Researcher: The target is an EscE/YscE/SsaE family co-chaperone of the type III secretion needle protein, from Gammaproteobacteria. Its site is mostly helical, mixing hydrophobic and charged side chains, and the design is an 86-residue minibinder.

Target sequence: MNTVIEHLQDIQLTHIEALALDQLVKRLNWAEIRACAVNDEEAYQIKDAIAKLQSALAYCGYAPR

Starting binder: SDEVEELIEILMAIKFLLEAAVKKGLSDYDPETKKAFLSIAEKVYDFVKKIMEEVEDEEIKEKLERLKERFEALLEALSRILEEES

Predicted structure:
């Protein structure tokens, strides 16, 4: 069961909000993400989670392009 | 419980994206987009509180409590930034 899509739907983001979230995913680079993590393990976990988030946004049509 | 762990990962990803954006500065984003960042933080904060009512595992509940605290801080930071730009 793909629960990431279900979780995003449960938050009930508007189209504008989903597009805003997609902009964050596309504009932030590794160095900026790493700076927010306490260690390399957390940074890699978050990078993987961001990739899942990006895929779910695209699947739901919130990231058209 | 795998579903809850995946949920926490996604919420953490949203948290890190918003925190990184605040740290970097929001000047490159449209006002509509900045308002959306605030709204996202509000919705996730409320969602975390809702999930915490349903979770019995103390370790998971502690992770959710920390997430709630981080989103509360994000709300305060985003609100202040938007207020100063108006």
């Amino acid at each position: 069961m793909n629960t990431v899509i279900e979780h995003l739907q449960d938050i009930q983001l508007t189209h504008i909000e989903a597009l805003a979230l997609d902009q964050l995913v596309k504009r932030l680079n590794w160095a900026e993400i790493r700076a927010c993590a306490v260690n390399d393990e957390e940074a890699y976990q978050i990078k993987d989670a961001i990739a899942k988030l990006q895929s779910a946004l695209a699947y739901c049509g919130y990231a058209p392009r | 419980s795998d579903e809850v762990e995946e949920l926490i990962e996604i919420l953490m990803a949203i948290k890190f994206l918003l925190e990184a954006a605040v740290k970097k500065g929001l000047s490159d984003y449209d006002p509509e987009t900045k308002k959306a960042f605030l709204s996202i933080a509000e919705k996730v904060y409320d969602f975390v509180k809702k999930i915490m009512e349903e979770v019995e595992d103390e370790e998971i509940k502690e992770k959710l409590e920390r997430l709630k605290e981080r989103f509360e801080a994000l709300l305060e930071a985003l609100s202040r930034i938007l207020e100063e730009e108006s």

Modeller: Every structure and outcome here is computed, not measured. Each step alters the binder and is compared with the incumbent, the best design so far.

Researcher: How does p.Glu9Thr, in helix 1, alter recognition of the target?

Modeller: Predicted recognition is unchanged, so the starting design stays. Threonine trades a salt bridge with target Lys52 for packing on target Ala49, suggesting that the charge pair is dispensable.

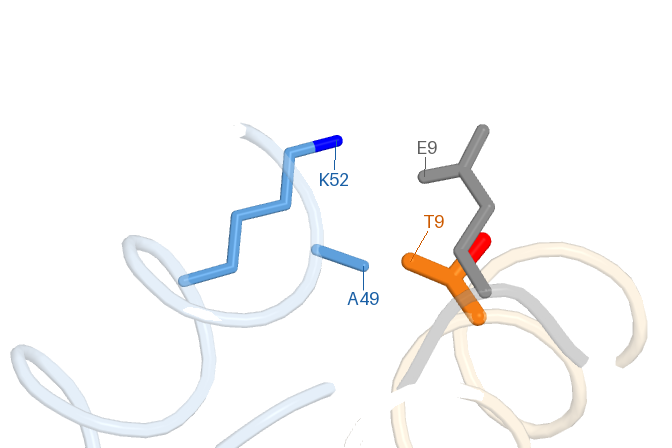
Close-up of p.Glu9Thr with target Ala49 and Lys52, showing the old side chain in gray, the new in orange and target residues in blue. Each close-up shows one of several predicted models, with close polar atoms joined by dashes; the description keeps to bonds found in a majority of the models.

Researcher: p.Met12Ile, in helix 1: keep or toss?

Modeller: Either; modelled binding is unaffected, and methionine stays. The shorter, branched isoleucine loses hold of target Ile46, while binder Phe16 finds new hydrophobic partners, perhaps compensating.

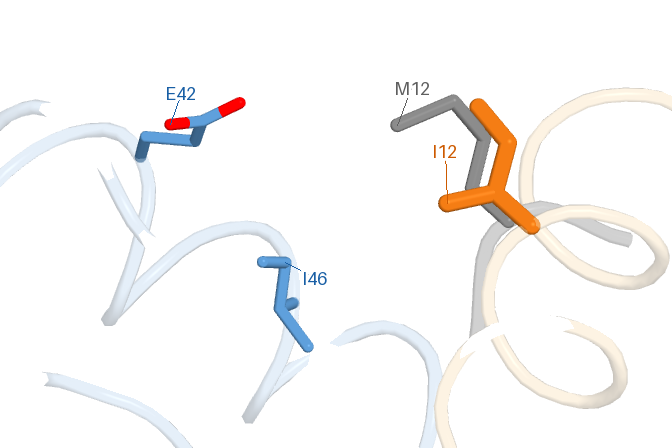
Close-up of p.Met12Ile with target Glu42 and Ile46.

Researcher: Comment on whether p.Leu7Gln+p.Ala13Met, both in helix 1, favours or disfavours binding.

Modeller: It is predicted to do neither, and is set aside. Glutamine still rests against target His7, and methionine meets target Ala49 and Ile50 as alanine does. The extra bulk gains no new partner.

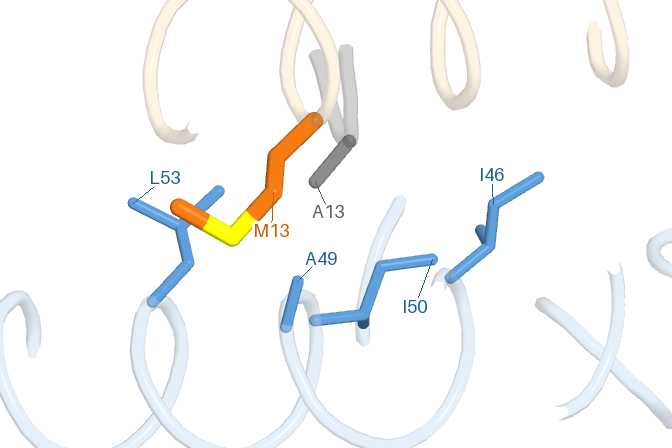
Close-up of p.Ala13Met with target Ile46, Ala49, Ile50 and Leu53.

Researcher: What does p.Phe47Tyr, in helix 2, do to recognition?

Modeller: Predicted recognition is the same, so phenylalanine remains. Both rings lie against target Asp10 and Ile11. The hydroxyl adds a hydrogen bond to Asp10, which may merely replace bonds to water.

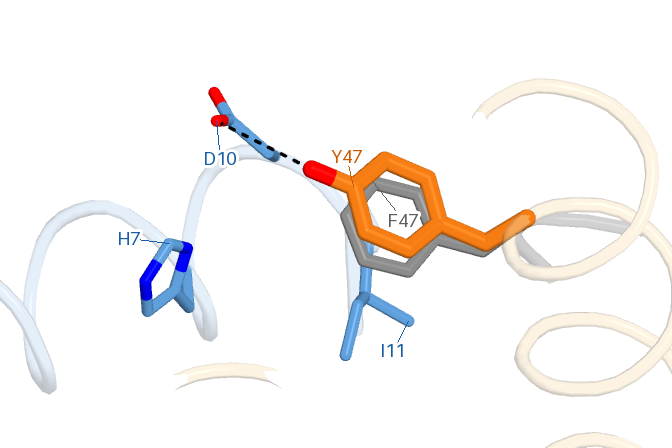
Close-up of p.Phe47Tyr with target His7, Asp10 and Ile11.

Researcher: Keep or toss p.Glu3Leu, at the start of helix 1?

Modeller: Either, as computed binding holds level; the incumbent stands. Leucine preserves the contact with target Thr3, and the backbone hydrogen bond to target His7 disappears without evident cost.

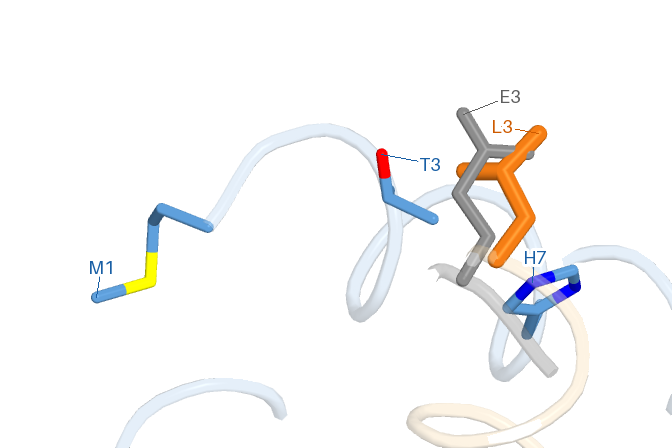
Close-up of p.Glu3Leu with target Met1, Thr3 and His7.

Researcher: Does p.Glu19Tyr, in helix 1, favour or disfavour binding?

Modeller: Neither, by prediction, so it is dropped. Glutamate only grazes target Cys36, whereas the ring settles against it. Binder Leu17 loses contact with target Ile50, though, possibly offsetting that gain.

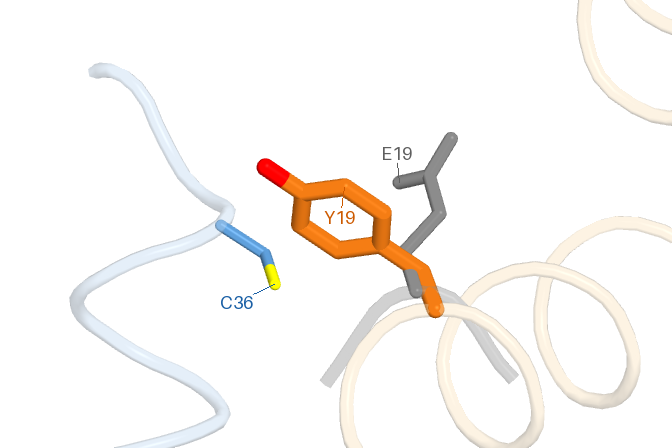
Close-up of p.Glu19Tyr with target Cys36.

Researcher: How does p.Phe16Thr, in helix 1, alter recognition?

Modeller: Predicted recognition improves, making this the incumbent. Phenylalanine spreads across target Cys36, Ala37, Glu42 and Ile46; threonine keeps Ile46 and picks up target Ile33. A small, branched side chain plausibly nestles against these isoleucines better than a large ring.

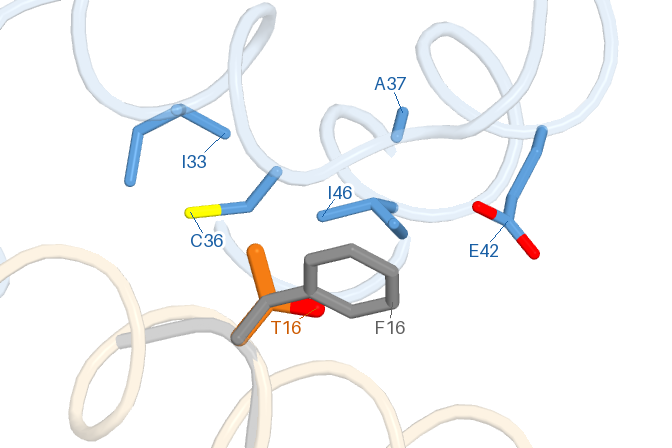
Close-up of p.Phe16Thr with target Ile33, Cys36, Ala37, Glu42 and Ile46.

Researcher: p.Glu32Leu, in helix 2: keep or toss?

Modeller: Either; expected binding is unaffected, and glutamate stays. Both touch target Ile16, so glutamate's methylene groups may already supply enough nonpolar surface.

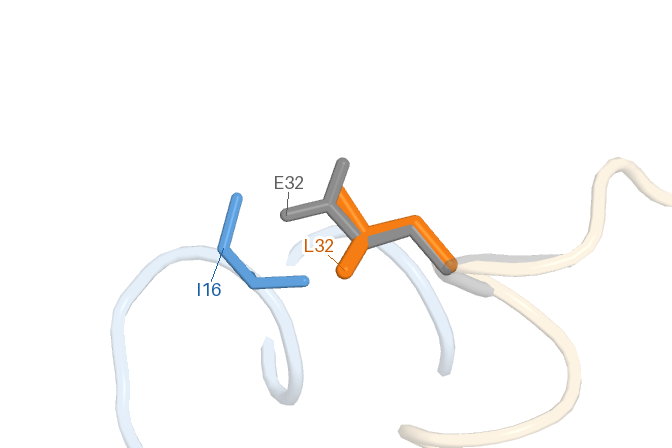
Close-up of p.Glu32Leu with target Ile16.

Researcher: Comment on p.Leu17Met, in helix 1.

Modeller: It neither favours nor disfavours modelled binding, so leucine is retained. Both fill the hydrophobic patch of target Leu24, Val25, Leu28 and Ile50, which seems to accept either shape.

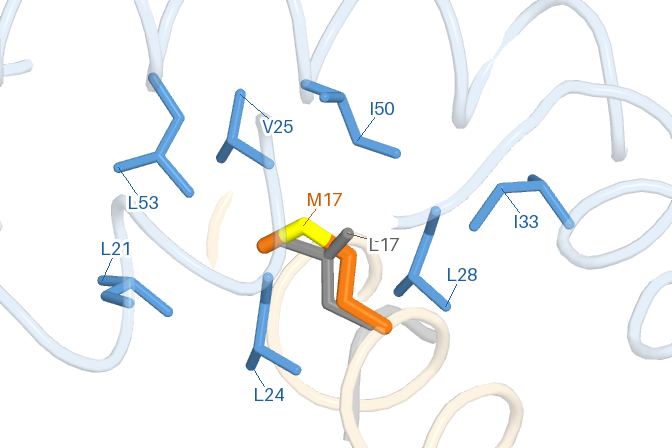
Close-up of p.Leu17Met with target residues including Leu24, Val25, Leu28 and Ile50.

Researcher: How does recognition respond to p.Ser39Gly, in helix 2?

Modeller: It improves in the prediction, and this becomes the incumbent. Serine's hydrogen bond to target Glu17 goes, while binder Ala36 gains target Ile16 and binder Lys43 gains target Leu13. Glycine usually destabilises helices, but here removing the side chain may let the surfaces settle closer.

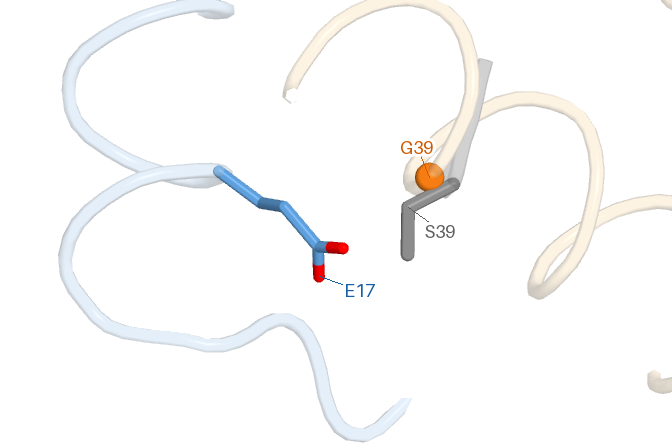
Close-up of p.Ser39Gly with target Glu17.

Researcher: p.Ile14His+p.Leu18Val, both in helix 1: keep or toss?

Modeller: Toss; predicted binding worsens. Histidine keeps isoleucine's contact with target Leu21, reaches target Leu53 and hydrogen-bonds to target His7. Valine, shorter than leucine, scarcely reaches target Leu24. A polar ring among leucines could be costly, as could the thinner packing; the pair cannot be separated.

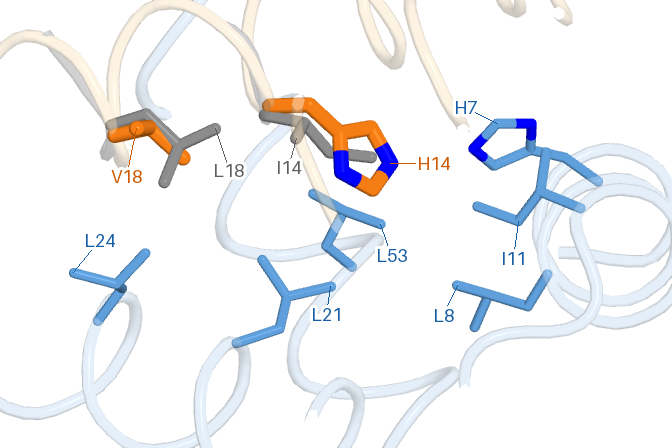
Close-up of p.Ile14His+p.Leu18Val with target residues including His7, Leu21, Leu24 and Leu53.

Researcher: Does p.Leu7Gln on its own favour or disfavour binding?

Modeller: Neither, as modelled, so leucine stays. Glutamine again takes its place against target His7, suggesting that this contact needs no strongly hydrophobic partner.

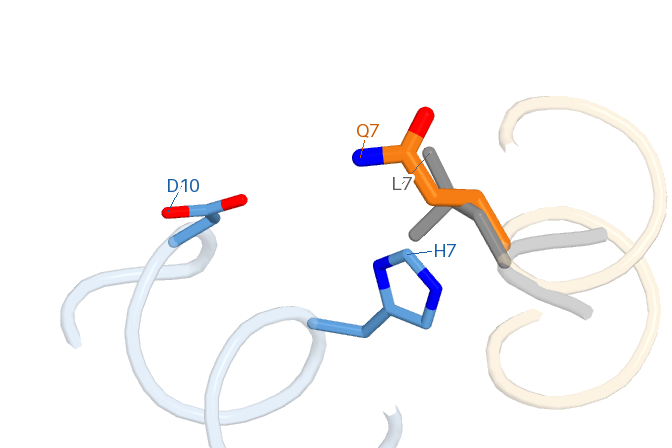
Close-up of p.Leu7Gln with target His7 and Asp10.

Researcher: How does p.Lys43Ser, in helix 2, alter recognition?

Modeller: Predicted recognition is unchanged, and lysine remains. Serine is too short to maintain the packing on target Leu13 and Glu17, and cannot form the salt bridge to Glu17. That charge pair apparently contributes little.

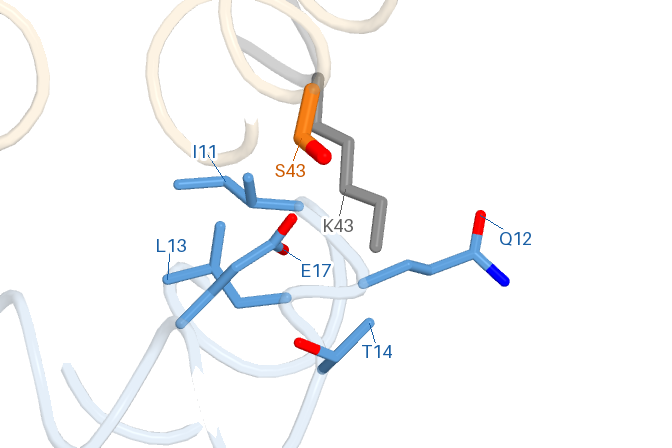
Close-up of p.Lys43Ser with target Ile11, Gln12, Leu13, Thr14 and Glu17.

Researcher: Keep or toss p.Glu85Ser, in helix 3?

Modeller: Either; computed binding is unaffected, and the incumbent stands. Neither side chain makes lasting contact with the target.

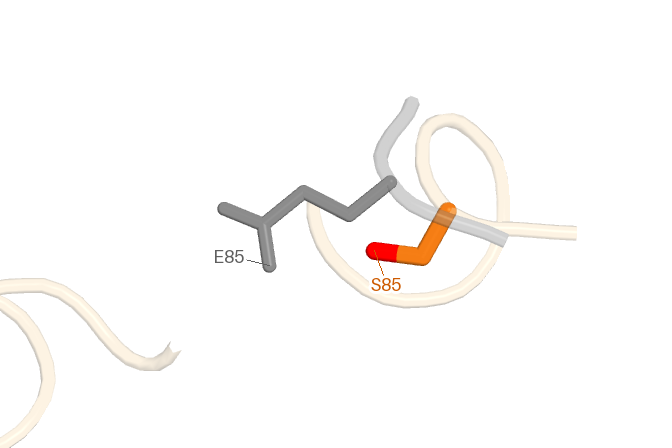
Close-up of p.Glu85Ser, with no target residue near enough to draw.

Researcher: Comment on p.Ala13Leu+p.Ala21Lys, both in helix 1.

Modeller: It strongly disfavours predicted binding and is discarded. Leucine adds target Leu53 to alanine's partners, Ala49 and Ile50. Alanine at 21 only skims target Leu24 and Leu28, whereas lysine presses on Leu24 and forms a salt bridge with target Glu32. Meanwhile binder Thr16 loses target Ile46. Crowding may shift the helix, but methionine is tolerated at 13 in an earlier pair, so size there is not the whole explanation, and neither change can be blamed alone.

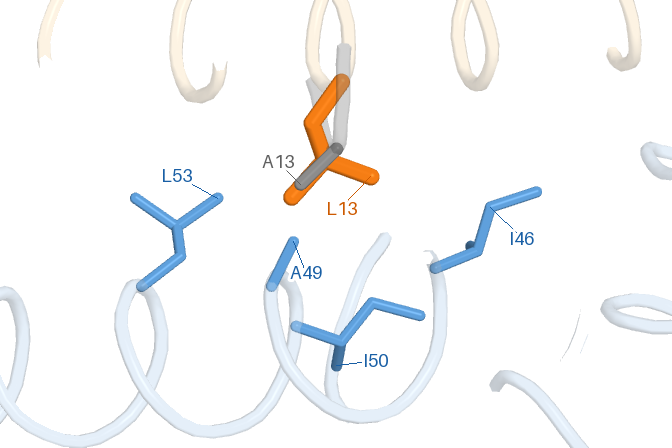
Close-up of p.Ala13Leu with target Ile46, Ala49, Ile50 and Leu53.

Researcher: What does p.Lys23Arg, in helix 1, do to recognition?

Modeller: Predicted recognition holds steady, so lysine stays. It brushes target Ala35 and Cys36, while arginine lies against Ala35. This keeps the charge and probably buries little extra surface.

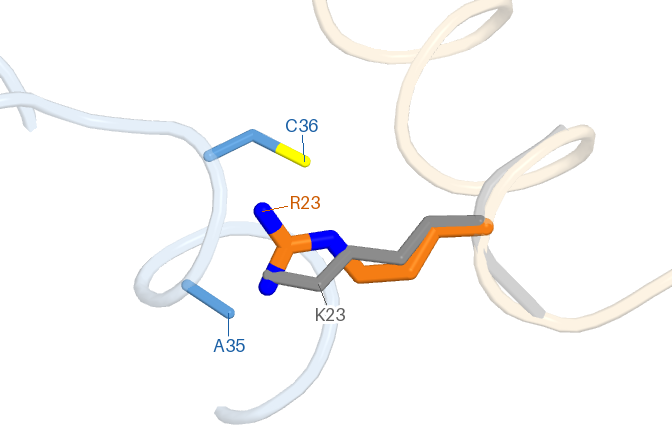
Close-up of p.Lys23Arg with target Ala35 and Cys36.

Researcher: p.Glu6Ser+p.Ile10Leu, both in helix 1: keep or toss?

Modeller: Keep; predicted binding improves, giving a new incumbent. Serine gives up glutamate's hydrogen bond to target Thr3, packing on target Val4 and salt bridge with target Lys52. At 10, isoleucine touches Val4, whereas leucine engages target His7, Leu8 and Leu53. Better hydrophobic fit may outweigh the lost polar bonds, though the credit belongs to the pair.

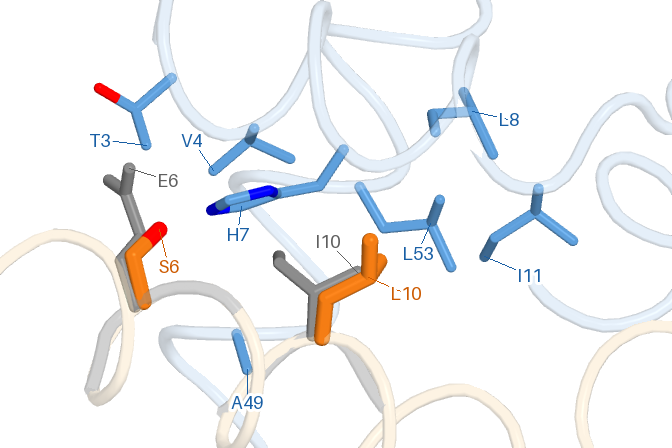
Close-up of p.Glu6Ser+p.Ile10Leu with target residues including Thr3, Val4, His7, Leu8 and Leu53.

Researcher: Does p.Phe37Tyr, in helix 2, favour or disfavour binding?

Modeller: It disfavours modelled binding, so phenylalanine stays. Both rings contact target Ala20 and Leu24, and tyrosine adds a hydrogen bond to Ala20's backbone. But binder Leu17 loses target Leu28, binder Leu18 loses target Leu24, and binder Thr33 loses its hydrogen bond to target Gln23. Accommodating the hydroxyl seems to disturb the neighbours.

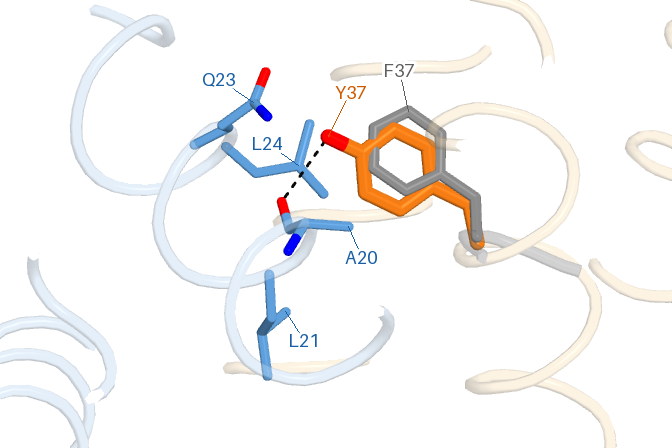
Close-up of p.Phe37Tyr with target Ala20, Leu21, Gln23 and Leu24.

Researcher: Which design comes out best overall?

Modeller: The one carrying p.Glu6Ser+p.Ile10Leu+p.Phe16Thr+p.Ser39Gly. It is predicted to bind far better than the starting design, with a confidently modelled interface.

Final binder: SDEVESLIELLMAIKTLLEAAVKKGLSDYDPETKKAFLGIAEKVYDFVKKIMEEVEDEEIKEKLERLKERFEALLEALSRILEEES

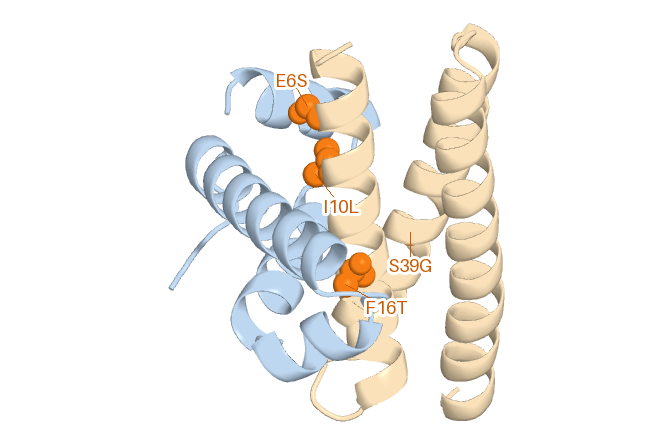
The whole final complex, with the target pale blue, the binder pale orange and side chains that differ from the start as orange spheres.

Researcher: What does this target want from a binder?

Modeller: The predictions favour closely fitted hydrophobic packing from two helices. In helix 1, aliphatic side chains at binder positions 10, 14, 17 and 18 cover target Leu8, Leu21, Leu24, Val25, Leu28, Ile50 and Leu53, while Ala13 meets target Ala49 and Ile50. In helix 2, binder Phe37 covers target Ala20 and Leu24, and binder Ile40, Val44 and Phe47 extend the surface over target Leu13 and Ile11.

They also favour small residues in places: threonine at binder 16, glycine at 39, and serine at 6 alongside leucine at 10. The salt bridges from binder positions 6, 9 and 43 look expendable, and added hydrogen bonds bring no predicted gain by themselves. The models argue against tyrosine at 37, histidine at 14 with valine at 18, and above all leucine at 13 with lysine at 21.